# Substitutions in a minibinder for a But2 domain protein

The target is the Ubiquitin 3 binding protein But2 C-terminal domain-containing protein from Pleosporineae.

Target sequence: MARNSPAGLQGLFEAPNYIVPVDKSDPSKVIGNGYVAQLSPNLSTVFVFDVRPENQGKTCTLAFHMPPASLWPDMSPVKIRSPGGVIVSSMGQQAAWAGISASNFVSSGVVGWVPSVQLSNQYNFASLPCAAGQRVAYQVESTGGLTMDFFQVISPPTGLFMSVS

Starting binder sequence: MEEKSLREQLEELKKMIEELGIDSEYIEEQLEELENLVKKYEKTKNELLKKFVKQPMDKFRNILEQYAEEQ

The predicted pose of the binder on its target:
Amino acid sequence: MARNSPAGLQGLFEAPNYIVPVDKSDPSKVIGNGYVAQLSPNLSTVFVFDVRPENQGKTCTLAFHMPPASLWPDMSPVKIRSPGGVIVSSMGQQAAWAGISASNFVSSGVVGWVPSVQLSNQYNFASLPCAAGQRVAYQVESTGGLTMDFFQVISPPTGLFMSVS
Amino acid sequence: MEEKSLREQLEELKKMIEELGIDSEYIEEQLEELENLVKKYEKTKNELLKKFVKQPMDKFRNILEQYAEEQ
């Protein structure tokens, strides 16, 4: 039986410090930091984490959280306009995220894949030693035509997080 | 010490945008999202909605403060 998502963020976690949409159809455009992730065939979103130093020696598990379908029909943090999935790629360490656009960054390896994004789900991906005291980033890209916006919020857990263990 | 209403907080953020001269489509879209949420709270007085809206409101304030620091 599914439970409300707040239980999925109990305990230690990392939330992104910056969320930066990237417009592939306008490669030089700098959209900047925000609280709304934007995903479509032409838009990806980069999630930047400043991993706290006290998590040294711990394991960080990247997770994509979708809130309950039945909790907030008129005020959901997620708007799915067309169904589809996501691919999540590592960008490694980055010194600065100001000015990021489609023309000036490179994703490295795929670390997660969700063929069909559904509400009321937590999708766990890579588990790695926490990059304590470092800035790391991940790009989330639409697949299969997914067109979706969401607020990155903790309650209900919505968006990309790292659980710490 | 009276806590500011969601409307008062949003109006302060609108003033910040104007004073900073921000010309960003994404900032304007995010402001519009908050306006819609505040209007919905004003219509319904749903206290769960109020608690939800505080999260993006506080984050948006932090974003605008970063713009001010980068000028």

All structures and outcomes described here are computed predictions, not measurements, and real binding may differ.

## Contacts around target Phe151 and Tyr35

Binder substitutions Glu33Tyr + Phe52Tyr rank far worse than the starting design, which is the reference until a design outranks it. In the reference, binder Glu33 forms a salt bridge with target Lys79, and binder Phe52 rests against target Pro77, Phe151, Val153 and Pro156. The variant cannot be placed reliably; the lost charge or a hydroxyl in that nonpolar patch could be responsible.

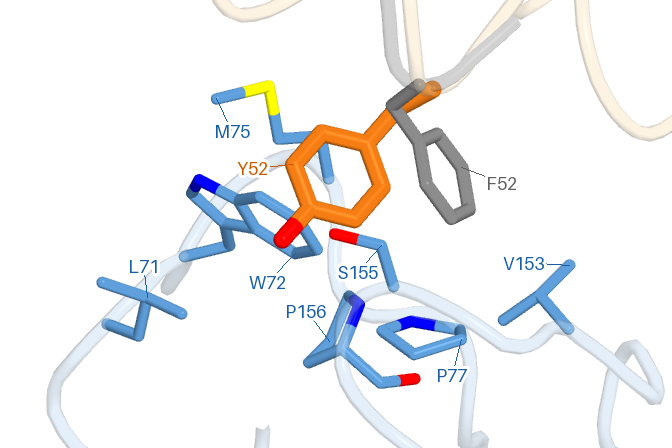
Phe52Tyr overlaid on the reference pose, with the old side chain gray, the new one orange, and target residues including Pro77 and Val153 blue. The close-ups each come from a single predicted structure, whose polar contacts are dashed; some don't hold up in repeat predictions, and the text doesn't count them.

Glu33Arg + Leu37Gly is strongly disfavored by the calculation, and its binding mode is uncertain. Both original residues lie on helix 2 and touch target Phe151. Arginine may repel target Lys79, while glycine removes a nonpolar side chain and tends to destabilize helices.

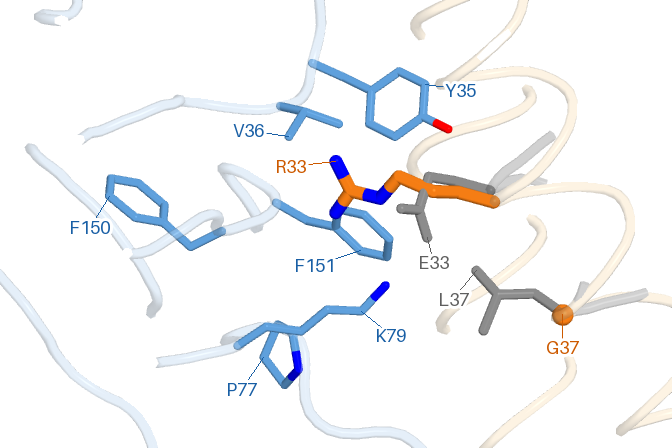
Glu33Arg + Leu37Gly overlaid on the reference pose, near target Lys79 and Phe151.

Tyr26Phe + Phe60Trp is a much poorer predicted binder, with no dependable placement. Phenylalanine lacks the hydroxyl that probably links binder Tyr26 to the backbone of target Val36. Tryptophan may be too bulky where binder Phe60 meets target Tyr35.

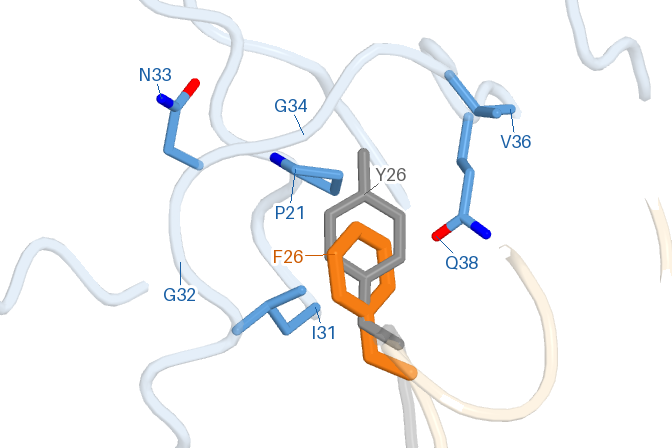
Tyr26Phe superimposed on the reference pose, beside target Pro21, Ile31 and Val36.

Pro56Asp + Lys59Ile is computed to be highly unfavorable. Both original helix 3 residues lie against target Tyr35, and the lysine also hydrogen-bonds to the backbone of target Asn17. The new contacts are uncertain, but burying aspartate could be costly, and an isoleucine side chain cannot make that bond.

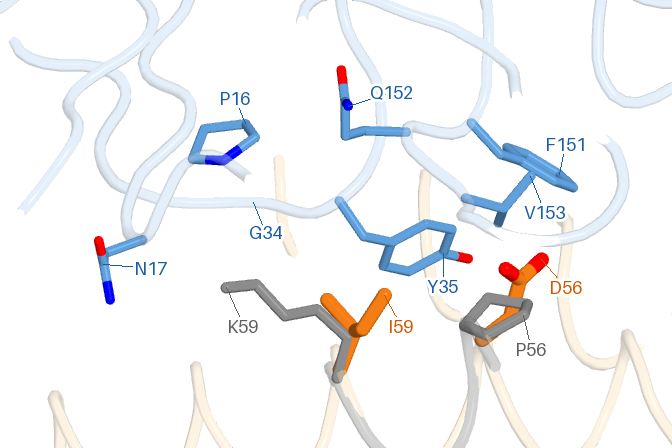
Pro56Asp + Lys59Ile overlaid on the reference pose, with target Asn17, Tyr35 and Phe151.

## The target loops at Ile31–Tyr35 and Gln152–Ser155

Tyr26Asn + Gln55Glu ranks far worse. Binder Asn26 hydrogen-bonds to the backbone of target Ile31 and Asn33 but gives up the ring's packing against target Pro21, Gly34 and Gln38. Binder Glu55 keeps glutamine's bonds to the backbone of target Ile154 and Ser155, so the missing ring seems the likelier cause.

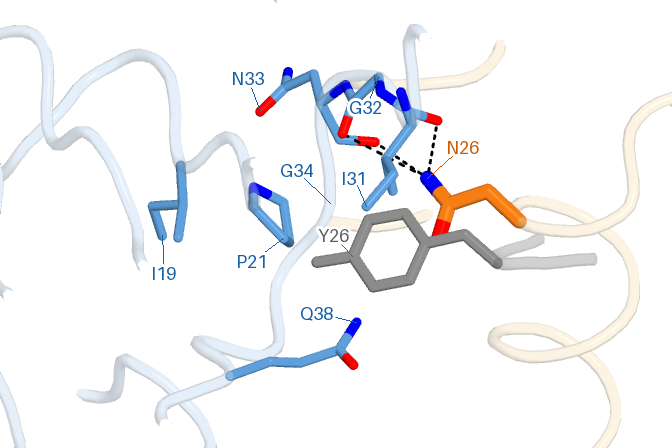
Tyr26Asn beside target Pro21, Ile31 and Asn33.

The calculation strongly disfavors Asn46Val + Ile63Gln and finds no convincing placement for it. Binder Asn46, in a loop, only grazes target Met75, whereas binder Ile63 covers target Asn33 and Gly34. Polar glutamine may cover them less well, or valine may strain the binder's loop.

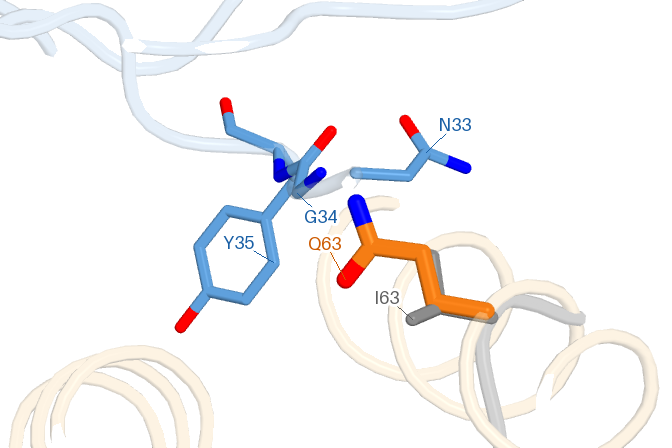
Ile63Gln superimposed on the reference pose, facing target Asn33, Gly34 and Tyr35.

Phe52Trp + Ile63Pro is a far poorer predicted binder, again without a reliable pose. Tryptophan may crowd the patch around target Pro77 and Val153 that phenylalanine occupies. Proline could distort helix 3 where it passes target Asn33.

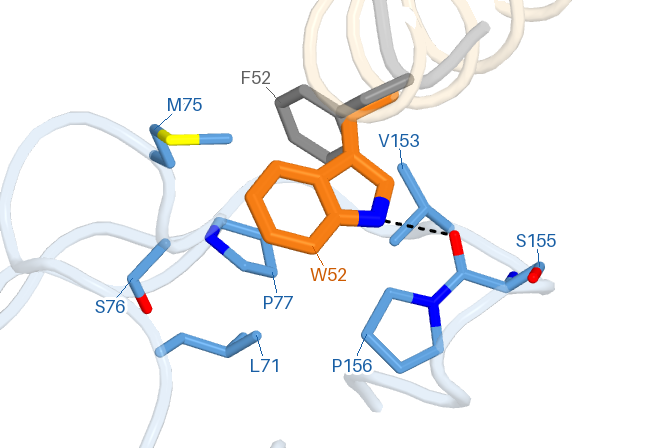
Phe52Trp among target Met75, Pro77, Val153 and Pro156.

Gln55Glu + Pro56Ile ranks better and becomes the reference. Where proline touched only target Tyr35, binder Ile56 also reaches target Phe151 and Val153, and binder Glu55 retains the bonds to the backbone of target Ile154 and Ser155. Binder Leu34 gains a backbone hydrogen bond to target Tyr35, although bonds to target Val36 and Gln38 are lost. Wider nonpolar packing and a more regular helix plausibly explain the gain, but neither substitution is tested alone.

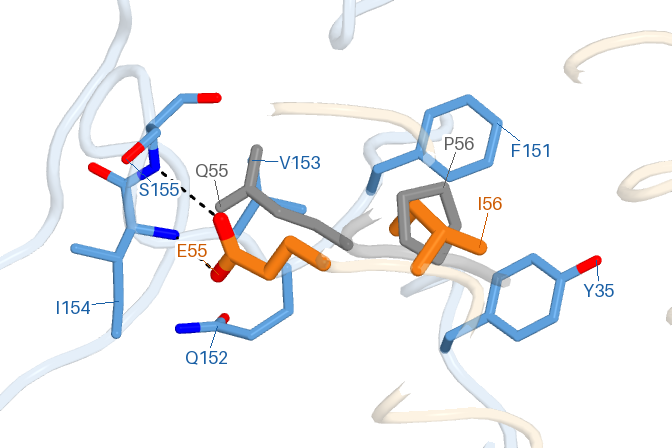
Gln55Glu + Pro56Ile with target Tyr35, Phe151 and Val153 to Ser155.

Glu33Ile + Gln66Asp is a better predicted binder and is carried forward as the reference. Binder Glu33, by now without its salt bridge, lay against target Tyr35 and Phe151; isoleucine keeps those contacts and probably suits the rings better than a carboxylate does. Binder Asp66 largely loses glutamine's packing against target Tyr18, along with its hydrogen bond to target Asn33.

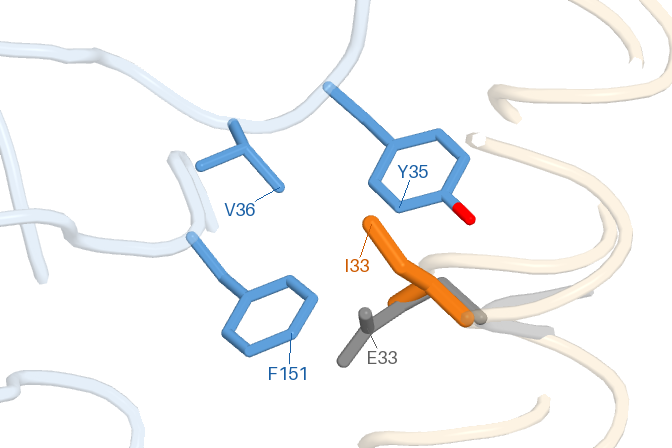
Glu33Ile beside target Tyr35, Val36 and Phe151.

## Target Met75 and the middle of binder helix 3

Leu49Val + Glu55Val is computed to be very unfavorable. Binder Val49 still touches target Met75, but binder Val55 loses glutamate's packing and its hydrogen bonds to the backbone of target Ile154 and Ser155. That loss probably outweighs new contacts from binder Tyr41 to target Asp74 and Met75.

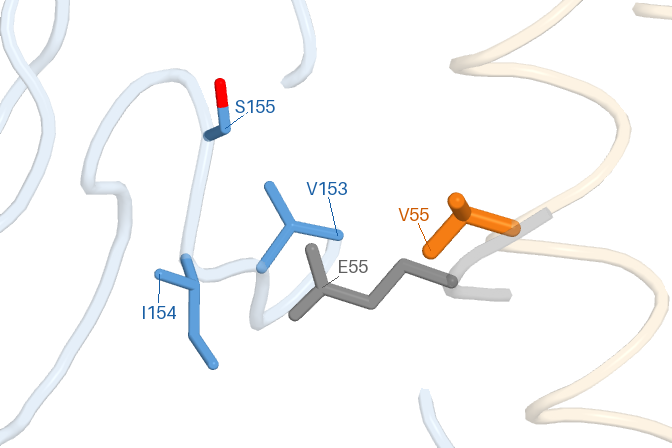
Glu55Val opposite target Val153, Ile154 and Ser155.

Lys40Arg + Leu48Glu ranks about level with the reference and is not kept. Arginine lies against target Met75 as lysine did, while binder Glu48 only brushes target Trp72, suggesting that leucine's packing there contributes little.

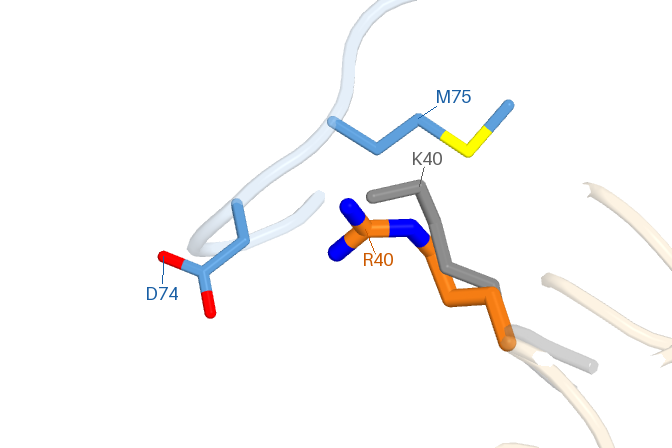
Lys40Arg next to target Asp74 and Met75.

Ile56Lys + Lys59Thr ranks far worse, and its position on the target is unclear. Lysine would put a charge where isoleucine meets target Tyr35, Phe151 and Val153. Threonine is probably too short to replace binder Lys59, which lies along target Tyr35 and now bonds to the backbone of target Gln152.

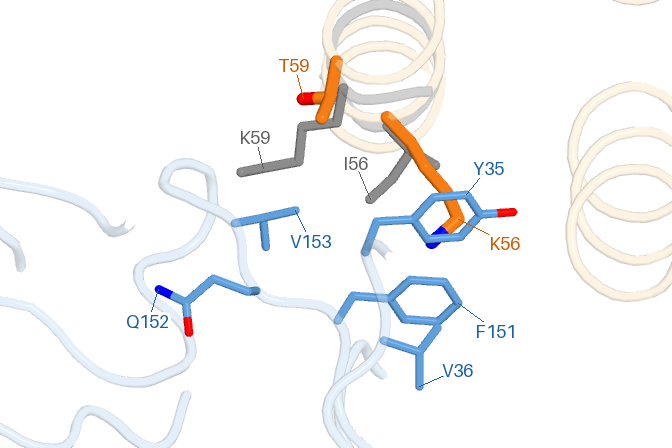
Ile56Lys + Lys59Thr overlaid on the reference pose, with target Tyr35, Phe151 and Gln152.

## The rim near target Tyr18, Ile31 and Trp97

Asp66Asn + Glu70Tyr is computed to be roughly neutral, so the reference stands. Both original residues have only marginal contact. Binder Asn66 makes none consistently, and binder Tyr70 settles against target Tyr18 without evident benefit.

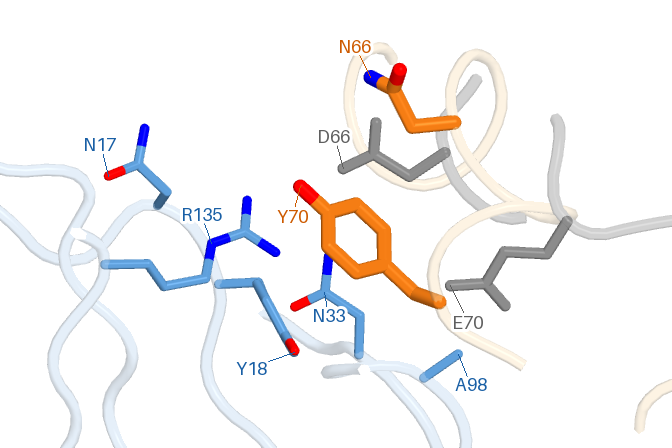
Asp66Asn + Glu70Tyr near target Tyr18, Asn33 and Ala98, with the reference binder overlaid on the new pose.

Tyr26Leu + Lys51Phe is strongly disfavored by the calculation. Binder Leu26 retains target Ile31 and Gly32 but no longer reaches Pro21 or Gly34, and binder Phe51 loses lysine's contact with target Ser155. Hydrogen bonds from binder Gln30 to target Asn33 and from binder Leu34 to target Tyr35 also disappear, suggesting that Tyr26 helps seat binder helix 2.

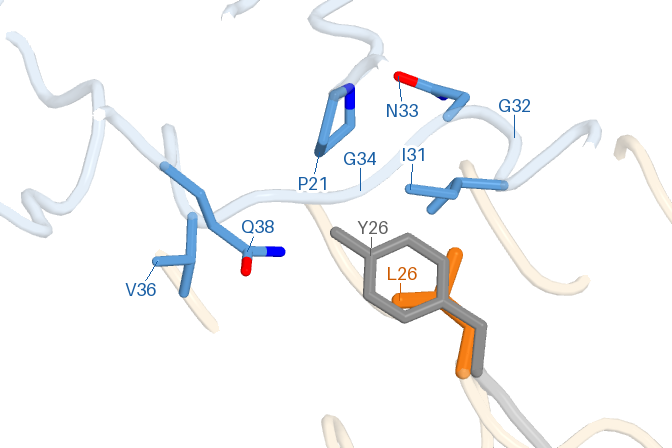
Tyr26Leu with target Pro21, Ile31, Gly32 and Gly34.

Lys51Leu + Glu70Asn ranks about the same and is not adopted. Binder Asn70, like glutamate, skims target Trp97 and Ala98. Binder Leu51 gives up the contact with target Ser155, which appears dispensable, though a new bond from binder Lys40 to the backbone of target Asp74 may compensate.

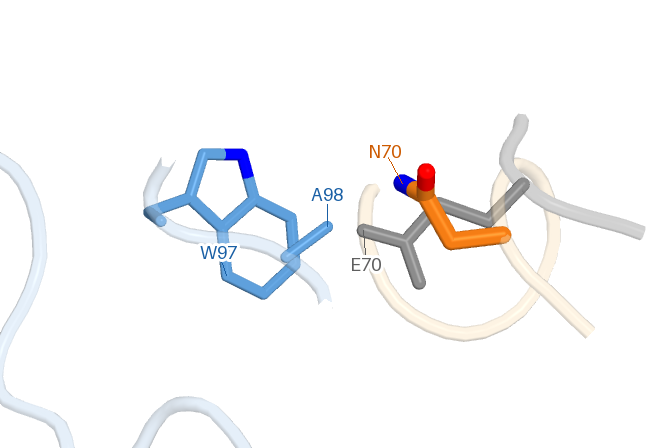
Glu70Asn near target Trp97 and Ala98.

## Packing on either side of target Tyr35

Tyr26Ser + Phe60Trp is a much poorer predicted binder and cannot be positioned with confidence. Serine is probably too small to span target Pro21 and Ile31 as tyrosine does, and tryptophan may again crowd target Tyr35.

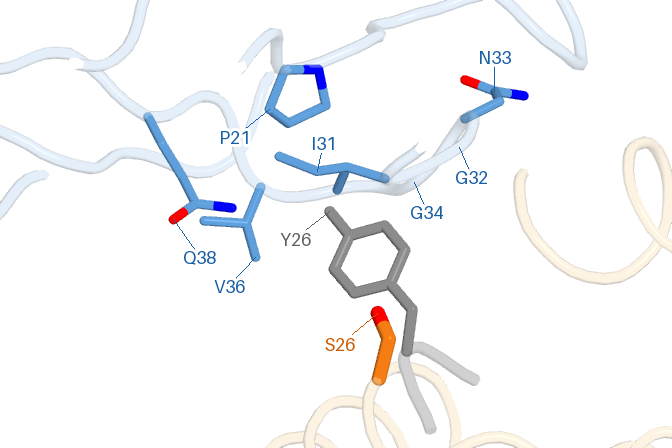
Tyr26Ser facing target Pro21 and Ile31 to Gly34.

The calculation neither favors nor disfavors Leu37Ile + Asp66Met appreciably, leaving the reference unchanged. Binder Ile37 keeps target Met75 but loses Phe151, while binder Met66 gains packing against target Tyr18. These effects may be small or may cancel.

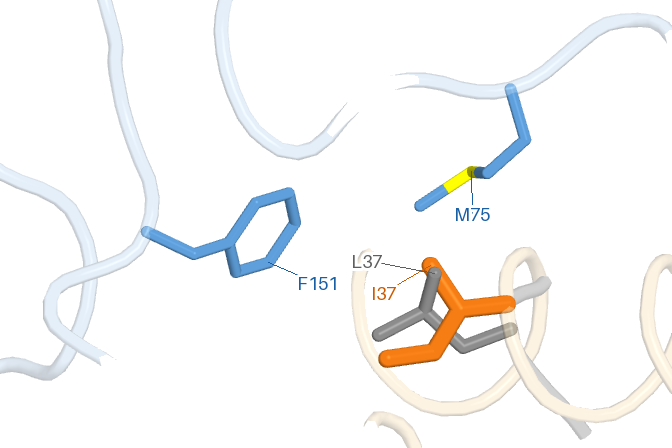
Leu37Ile with target Met75 and Phe151.

Leu48Tyr + Ile56Met ranks far worse, with no trustworthy new contacts to explain why. Flexible methionine may fit among target Tyr35, Phe151 and Val153 less well than branched isoleucine, although a poor fit of tyrosine at target Trp72 is also possible.

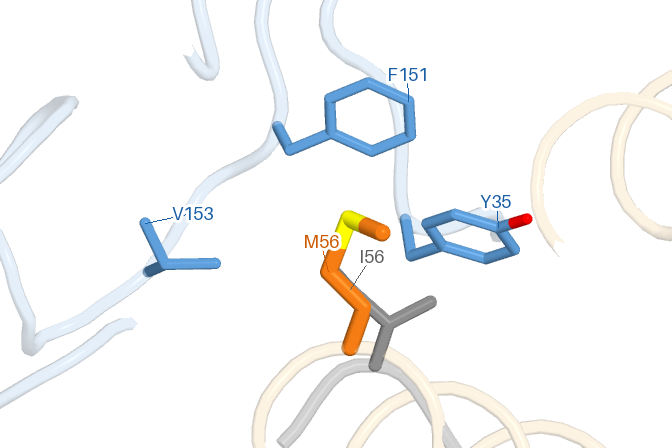
Ile56Met among target Tyr35, Phe151 and Val153.

## The interface as a whole

The best predicted binder carries Glu33Ile + Gln55Glu + Pro56Ile + Gln66Asp. It ranks better than the starting design, and its interface is modelled with confidence.

Final binder sequence: MEEKSLREQLEELKKMIEELGIDSEYIEEQLEILENLVKKYEKTKNELLKKFVKEIMDKFRNILEDYAEEQ

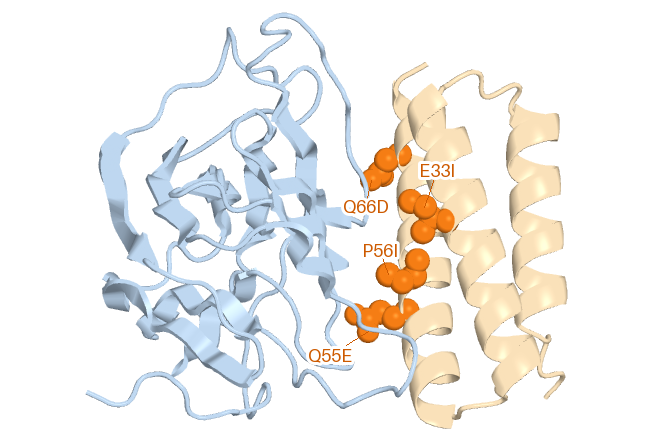
The final complex, with the target pale blue, the binder pale orange and the substituted side chains as orange spheres.

The predictions favor nonpolar cover over target Tyr35, Phe151 and Val153, provided by isoleucine at binder positions 33 and 56 and phenylalanine at 52 and 60. They also favor binder Tyr26 and Ile63 along the target's Ile31–Tyr35 loop, and polar side chains that reach the target backbone: Gln30, Lys59, and glutamate or glutamine at 55. Binder positions 40, 66 and 70 appear more tolerant.

Because substitutions come in pairs, individual effects remain inferences. With that caveat, the predictions argue against replacing binder Tyr26, enlarging the rings at 52 or 60, shortening Lys59, placing valine at 55 or a charge or methionine at 56, and introducing glycine or proline into the contacting helices.